# Fitting an antibody to the helical face of SdhE

The binder covers a largely helical surface of SdhE, an FAD assembly factor from a Candidatus Competibacteraceae bacterium, where leucines and aromatic residues lie among charged side chains. All structures and binding changes here come from computer modelling, with nothing measured.

Target: MKELDLLTLGYLERHYAAASAEERQAFAELLELQDPVLMSYMVGRATPAEPITAKVVNVMRTLLNDADAS

Starting antibody Fv: VH: QVQLQESGPGLVKPSETLSLTCTVSGFSGRNSFWSWIRQPPGKGLEWIGYISRSGVTGFHSPLKSRVTISVDTSKNQFSLKLSSVTAADTAVYYCAKYVFSLSSSSGALVPRIYWGQGTLVTVSS VL: DIQMTQSPSSLSASVGDRVTITCRASENIHGFLAWYQQKQGKAPKLLLYAASNLKDGVPSRFSGSGSGTDYTLTISSLQPEDFATYFCQHHGSPASTFGQGTKLEIK

Predicted complex (target, then binder):
Amino acid sequence: MKELDLLTLGYLERHYAAASAEERQAFAELLELQDPVLMSYMVGRATPAEPITAKVVNVMRTLLNDADAS
Amino acid sequence: QVQLQESGPGLVKPSETLSLTCTVSGFSGRNSFWSWIRQPPGKGLEWIGYISRSGVTGFHSPLKSRVTISVDTSKNQFSLKLSSVTAADTAVYYCAKYVFSLSSSSGALVPRIYWGQGTLVTVSS
Amino acid sequence: DIQMTQSPSSLSASVGDRVTITCRASENIHGFLAWYQQKQGKAPKLLLYAASNLKDGVPSRFSGSGSGTDYTLTISSLQPEDFATYFCQHHGSPASTFGQGTKLEIK
Repeated sequence: MKELDLLTLGYLERHYAAASAEERQAFAELLELQDPVLMSYMVGRATPAEPITAKVVNVMRTLLNDADAS
Repeated sequence: QVQLQESGPGLVKPSETLSLTCTVSGFSGRNSFWSWIRQPPGKGLEWIGYISRSGVTGFHSPLKSRVTISVDTSKNQFSLKLSSVTAADTAVYYCAKYVFSLSSSSGALVPRIYWGQGTLVTVSS
Repeated sequence: DIQMTQSPSSLSASVGDRVTITCRASENIHGFLAWYQQKQGKAPKLLLYAASNLKDGVPSRFSGSGSGTDYTLTISSLQPEDFATYFCQHHGSPASTFGQGTKLEIK
């Protein structure tokens, strides 16, 4: 799914290297989700229960909004 | 085991388009990207660009205007086209797979590159 | 694109010597620096990743260090099989860039 690939790349390029070990782990786990589940987090239909994962999702949501504005 | 094999013409005329194909073992995983890298004889490695399985691309800025990378998941292939070649484009061309895997010991993504054999492309009249 | 600058471009050394090669990034790469060894006519071989992590099967005489923009590959006691070209690589994203290489030759 192109949208999820763009979000993955955007996080890797802009955020991953400077993120905490816990945030890096959460991002890696998000990459393992099925596309419908991950997309539901990105569009705000669901939010992960784990606070660190929710923080990463919020960062990725900003990348989705930026891509839409472009 | 990750498998990559380059194919295409070894000789290309100046001003024409260099065209290469890489046959891969598959296009699975959101954490994988497929790349072209080249090395002119006696010189360093130059990353050309990547493609995701869904077709999202990124390119080395100096080459961007001349490069097309595409993927055909039904054939397990991705391709490089480099237009308007000159002798400076003579190089060994590698296809590669770039994988971000989770490290069980550190809990962090560990980027890895798996290389093809490489194929020499000579630009000559 | 992140620029990677290696030094020296070539180096002569003898078996048993300690050798140091440096790599500088144009911006902070947060330790996402790999080192490769390449022998004539072959694809590059990964030695280290994430600045200091030794790939399985690579001899312990190879070590890496650095942070931010400045990184170092060290070979503590050079062996005959270590004469090759060495490259650094930024690997923080699929948009990987390489240093120009350091040719290590026998003295």

Numbering runs sequentially along each chain. Binder residues are marked heavy or light; unmarked residues belong to the target. Each variant is made from, and compared with, the current lead, initially the starting antibody.

## The N-terminal helix

Heavy F33 rests on L9, heavy S52 hydrogen-bonds to D5, heavy F100 meets L12, and light A95 has no steady contact. Would you expect heavy F33Y + heavy S52Q + heavy F100Y + light A95P to loosen the binder's hold?

Yes, the predicted hold loosens greatly. The model cannot place this variant reliably, so contacts cannot identify the cause.

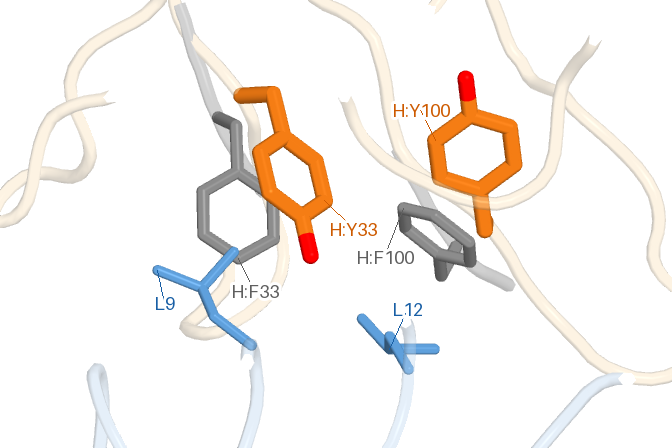
Heavy F33Y and heavy F100Y near L9 and L12, overlaid on the earlier pose, with old side chains gray, new ones orange and target residues blue. Here and below, any dashes link polar atoms that lie close in one sampled model; the text counts only contacts that most of the models share.

Heavy V56, in CDR-H2, lies against K2, D5, L6 and L9. Is predicted binding lower or higher after heavy V56I?

Neither; it is essentially the same, and valine stays. Isoleucine keeps these contacts except D5, so its extra carbon apparently adds little.

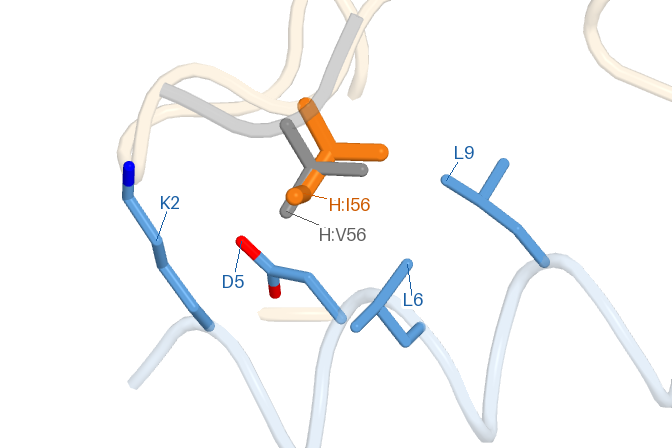
Heavy V56I beside K2, D5, L6 and L9.

Neighbouring heavy G55 only grazes K2. Does heavy G55P make a worse binder than the current lead?

Yes, it is predicted to bind worse, and its pose is uncertain. Proline may forbid a backbone shape that glycine allows in this loop.

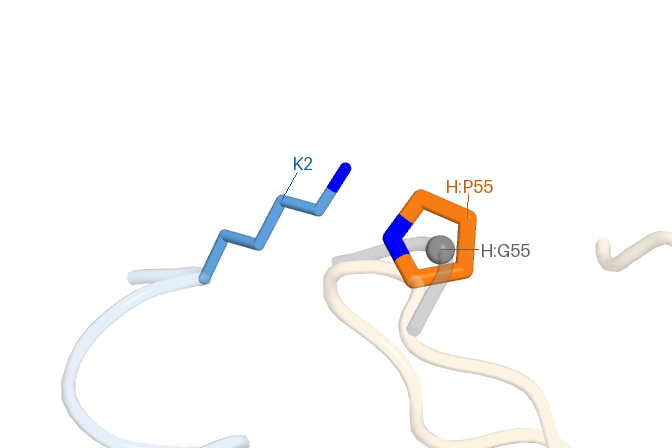
Heavy G55P near K2.

## The surfaces around Y16 and D5

Heavy L109 contacts Y16, F27 and A28, its backbone hydrogen-bonding to Y16. Light F32 meets Y16, A17 and R24, while light G92 brushes L12. Is heavy L109M + light F32D + light G92D a neutral change?

No, it is strongly detrimental in the model, with no dependable pose. Carboxylates beside nonpolar surface may be costly, though no substitution is isolated.

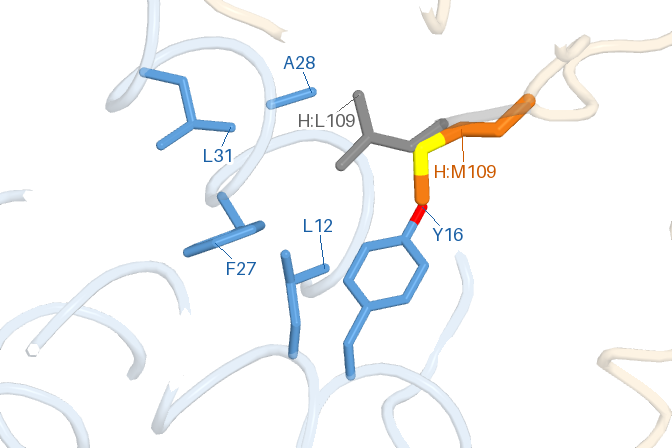
Heavy L109M, overlaid on the earlier pose, among L12, Y16, F27, A28 and L31.

Heavy S52 sits against D5 and hydrogen-bonds to it. Would you expect heavy S52G to weaken the grip?

Yes, the computed grip weakens and the placement becomes doubtful. Glycine lacks the hydroxyl, which suggests that this hydrogen bond matters.

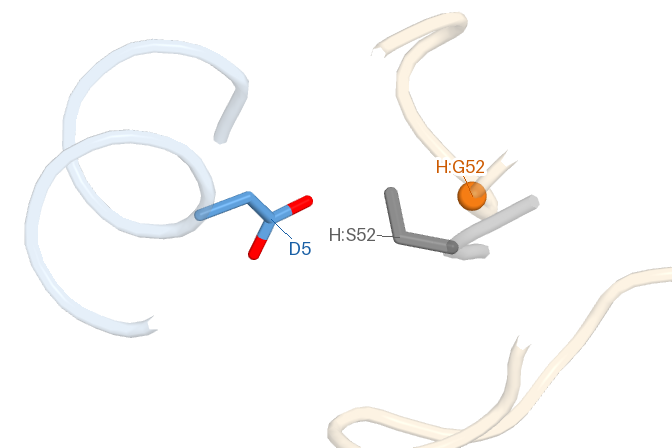
Heavy S52G beside D5.

Heavy S54 also hydrogen-bonds to D5, and touches M1 and K2. Does modelled binding fall or rise after heavy S54K?

It falls steeply, leaving no trustworthy pose. Lysine could in principle pair with D5, but is probably too long here and may be repelled by K2.

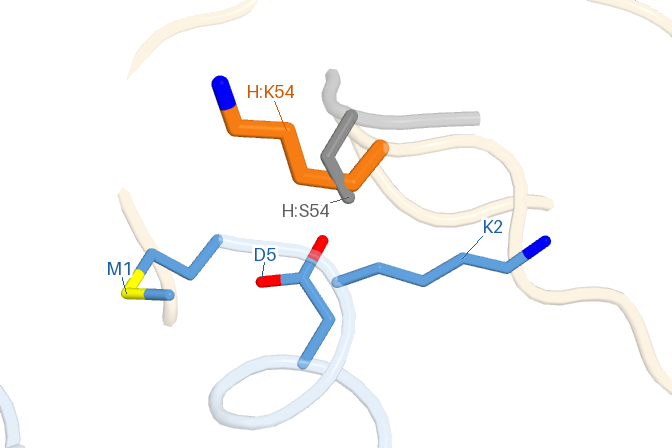
Heavy S54K near M1, K2 and D5.

Heavy S52 bonds to D5, heavy A108 skims Y16 and Q25, and heavy L109 nestles against Y16, F27 and A28. Is the antibody a worse binder after heavy S52R + heavy A108V + heavy L109W?

Yes, it is predicted to be far worse, and cannot be positioned confidently. Every substitution adds bulk, so crowding is plausible.

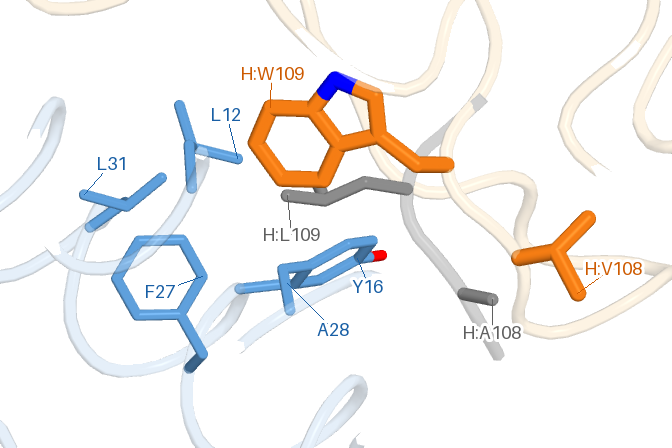
Heavy L109W and heavy A108V amid L12, Y16, F27, A28 and L31.

Heavy F33 covers L9, heavy S54 bonds to D5, and light F32 meets Y16, A17 and R24. Is heavy F33Y + heavy S54P + light F32Y neutral for binding?

No, predicted binding suffers badly, and the pose is unresolved. Proline removes a hydroxyl that served D5, although either tyrosine could share the blame.

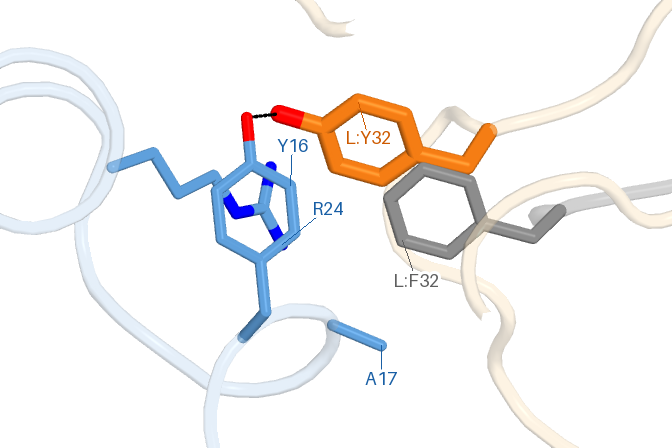
Light F32Y beside Y16, A17 and R24.

## The charged edges

Heavy S52 bonds to D5, heavy L102 hardly reaches Q25 and A28, and light S93 touches E13. Would you expect heavy S52T + heavy L102K + light S93V to loosen the hold?

No, the predicted hold tightens, and this variant becomes the current lead. Threonine preserves the D5 bond and valine the E13 contact. Lysine lies along A28, E29 and E32, forming a salt bridge with E29. That pairing is a plausible source of the gain, but is not tested alone.

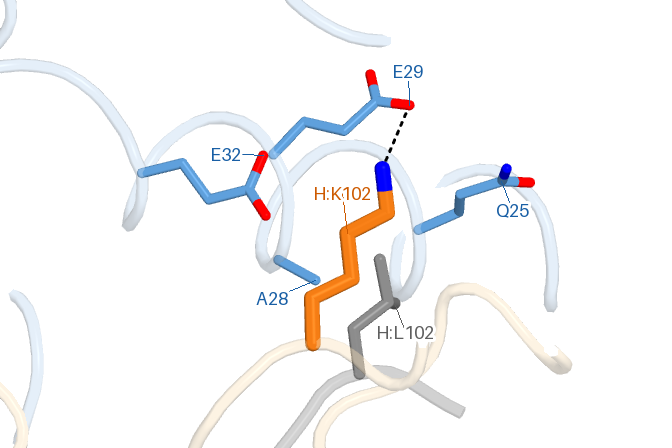
Heavy L102K beside Q25, A28, E29 and E32.

Heavy F33 now just grazes L9, heavy T52 and heavy S54 bond to D5, and light V93 touches E13. Is computed binding lower or higher after heavy F33Y + heavy T52N + heavy S54D + light V93S?

Much lower, with no reliable placement. Both hydroxyls serving D5 disappear, and the new aspartate may repel it, though the other substitutions could contribute.

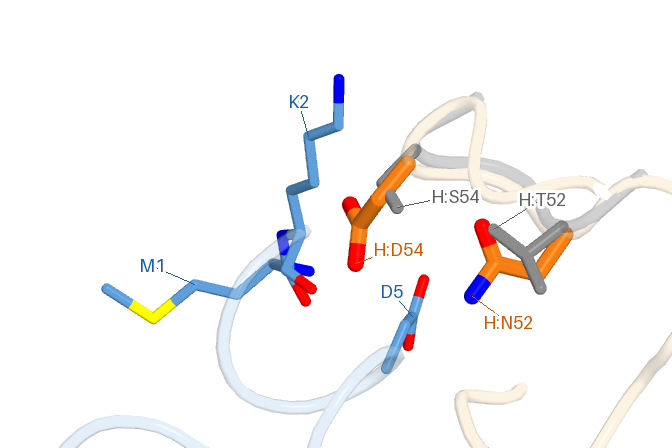
Heavy S54D and heavy T52N, overlaid on the earlier pose, near M1, K2 and D5.

Heavy A108, in CDR-H3, makes only glancing contact with Y16 and A28. Does heavy A108E give a worse binder than the current lead?

No, it is predicted to bind better and is carried forward. Glutamate forms a salt bridge with R24, and the heavy S106 backbone gains a hydrogen bond to Q25. This lone substitution probably helps by reaching an opposite charge that alanine cannot.

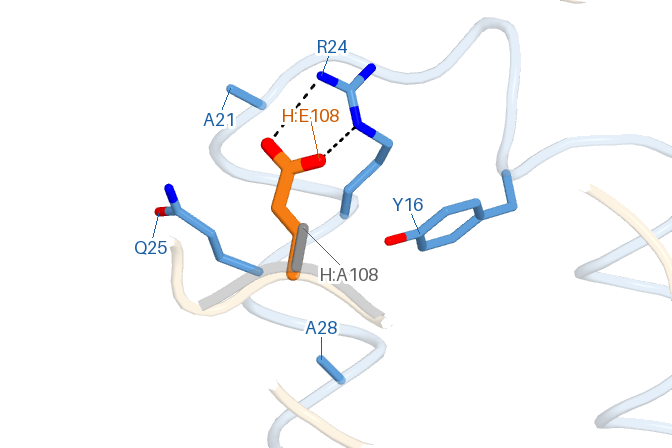
Heavy A108E near Y16, A21, R24, Q25 and A28.

## Where the heavy and light loops share the surface

Heavy F33 meets L9, heavy Y98 has no lasting target contact, heavy S106 bonds through its backbone to Q25, and light H30 touches A17 and A18. Is heavy F33L + heavy Y98L + heavy S106T + light H30I a neutral change?

No, it is highly beneficial in the model, and all four substitutions enter the current lead. The L9 and Q25 contacts persist, and heavy L98 still has no steady partner. Light I30 settles against Y16 and A17, while light V93 gains L12. Better nonpolar fit may explain the gain, but the credit cannot be divided.

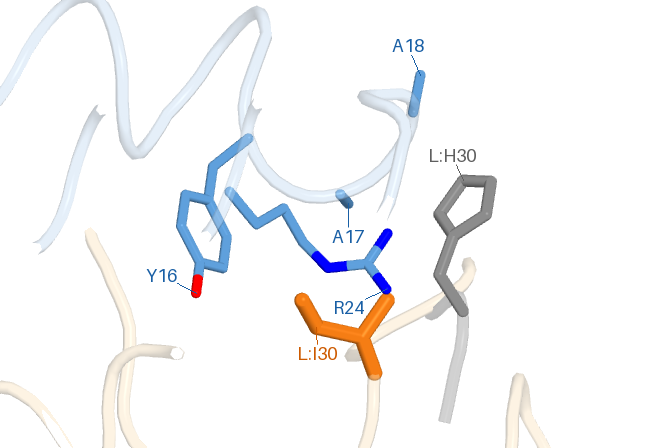
Light H30I near Y16, A17, A18 and R24.

Heavy E108 pairs with R24, light I30 meets Y16 and A17, light P94 touches E13, and light A95 has no steady partner. Would you expect heavy E108W + light I30H + light P94I + light A95R to loosen the hold?

Yes, the modelled hold is far looser. Tryptophan touches A21 and R24 without a salt bridge, and histidine trades Y16 for A18. Light I94 reaches L9 and L12, and light R95 pairs with E13, but these gains apparently fail to compensate.

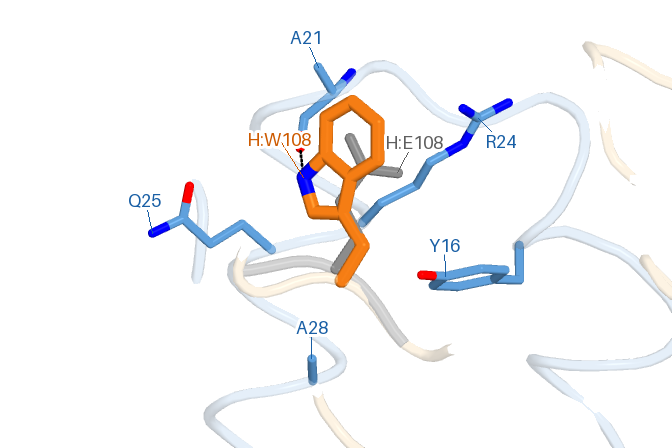
Heavy E108W near Y16, A21, R24, Q25 and A28.

Heavy L33 meets L9, heavy F100 meets L12, heavy G107 skims R24, Q25 and A28, and light P94 touches E13. Is predicted binding lower or higher after heavy L33I + heavy F100Y + heavy G107S + light P94M?

Far lower. Isoleucine and tyrosine keep the old partners, and serine remains peripheral. Methionine reaches L9, its backbone bonding to E13. However, heavy Y50 loses L9, and heavy T52 and heavy V56 lose their close fit against D5, suggesting that CDR-H2 sits less well.

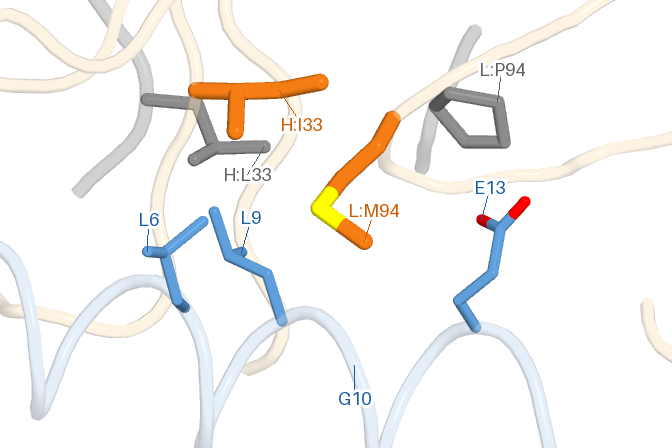
Light P94M and heavy L33I near L6, L9, G10 and E13.

Heavy R30 hydrogen-bonds to the backbone of target L30, L31 and L33, and pairs with D35. Heavy N31 bonds to the L31 backbone, heavy K102 pairs with E29 and E32, and heavy T106 bonds to Q25. Does heavy R30K + heavy N31P + heavy K102L + heavy T106Y make a worse binder?

Yes, far worse by prediction. Heavy K30 keeps the D35 salt bridge but none of the backbone bonds, and proline shifts to L9 and L12. Leucine touches A28 and E32 without charge pairing, and tyrosine loses Q25. Together, these polar losses probably explain the drop.

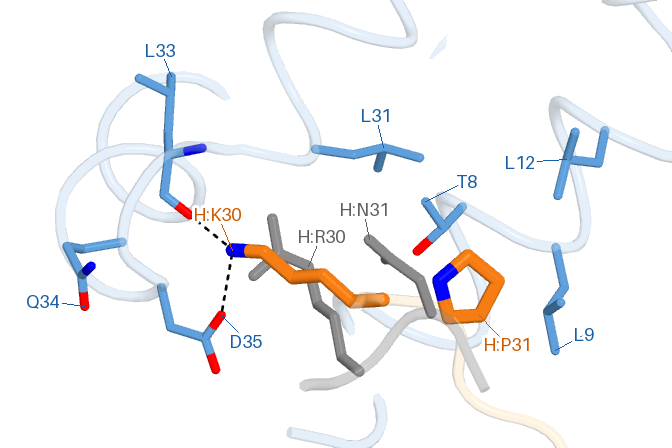
Heavy R30K and heavy N31P near target L9, L12, L31, L33 and D35.

Heavy T106 bonds to Q25, heavy E108 pairs with R24, and light V93 lies against L12 and E13. Is heavy T106N + heavy E108W + light V93S neutral?

No, computed binding declines sharply. Asparagine loses Q25, serine scarcely reaches L12 and E13, and light I30 leaves Y16. Tryptophan again touches R24 without pairing, consistent with charge mattering more than bulk there.

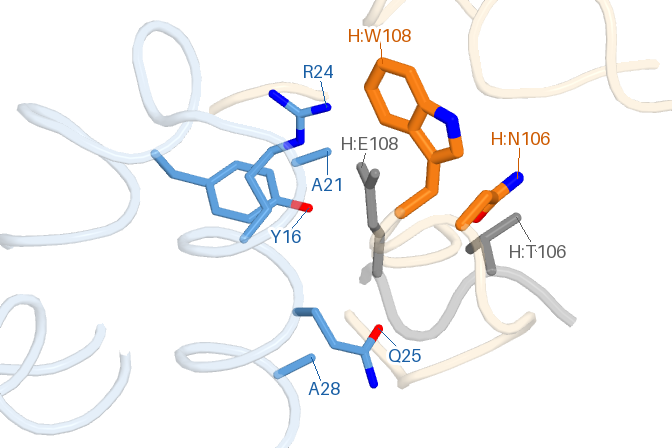
Heavy E108W and heavy T106N near Y16, A21, R24, Q25 and A28.

## What this surface wants

The best design carries heavy F33L + heavy S52T + heavy Y98L + heavy L102K + heavy S106T + heavy A108E + light H30I + light S93V. It is predicted to bind far better than the start, with a confidently modelled interface.

Final design: VH: QVQLQESGPGLVKPSETLSLTCTVSGFSGRNSLWSWIRQPPGKGLEWIGYITRSGVTGFHSPLKSRVTISVDTSKNQFSLKLSSVTAADTAVYYCAKLVFSKSSSTGELVPRIYWGQGTLVTVSS VL: DIQMTQSPSSLSASVGDRVTITCRASENIIGFLAWYQQKQGKAPKLLLYAASNLKDGVPSRFSGSGSGTDYTLTISSLQPEDFATYFCQHHGVPASTFGQGTKLEIK

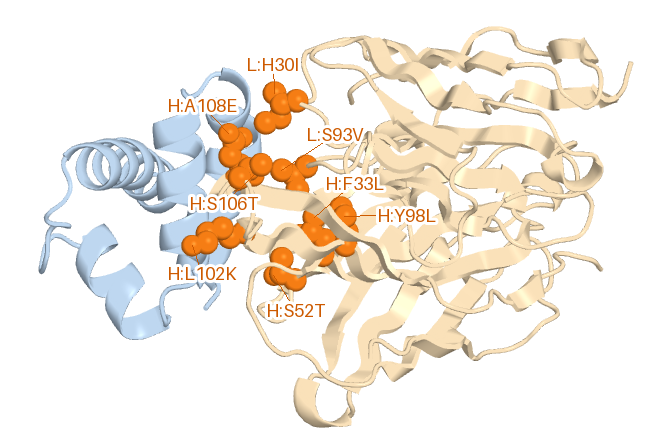
The final complex, with the target pale blue, the binder pale orange and side chains that differ from the start as orange spheres.

The predictions favor small hydroxyl side chains at heavy 52 and 54 for D5, with glycine at heavy 55. They favor complementary charges at the edges: glutamate at heavy 108 for R24, lysine at heavy 102 for E29 and E32, and arginine at heavy 30 for D35 and the nearby backbone.

Between these, the favored design offers nonpolar side chains: heavy L33 for L9, heavy F100 and light V93 for L12, and heavy L109, light I30 and light F32 around Y16. Heavy 56 accepts valine or isoleucine.

The clearest things to avoid are glycine at heavy 52, lysine at heavy 54 and proline at heavy 55. Tyrosine at heavy 33 or 100 and tryptophan at heavy 108 or 109 are also suspect, though they appear only alongside other substitutions.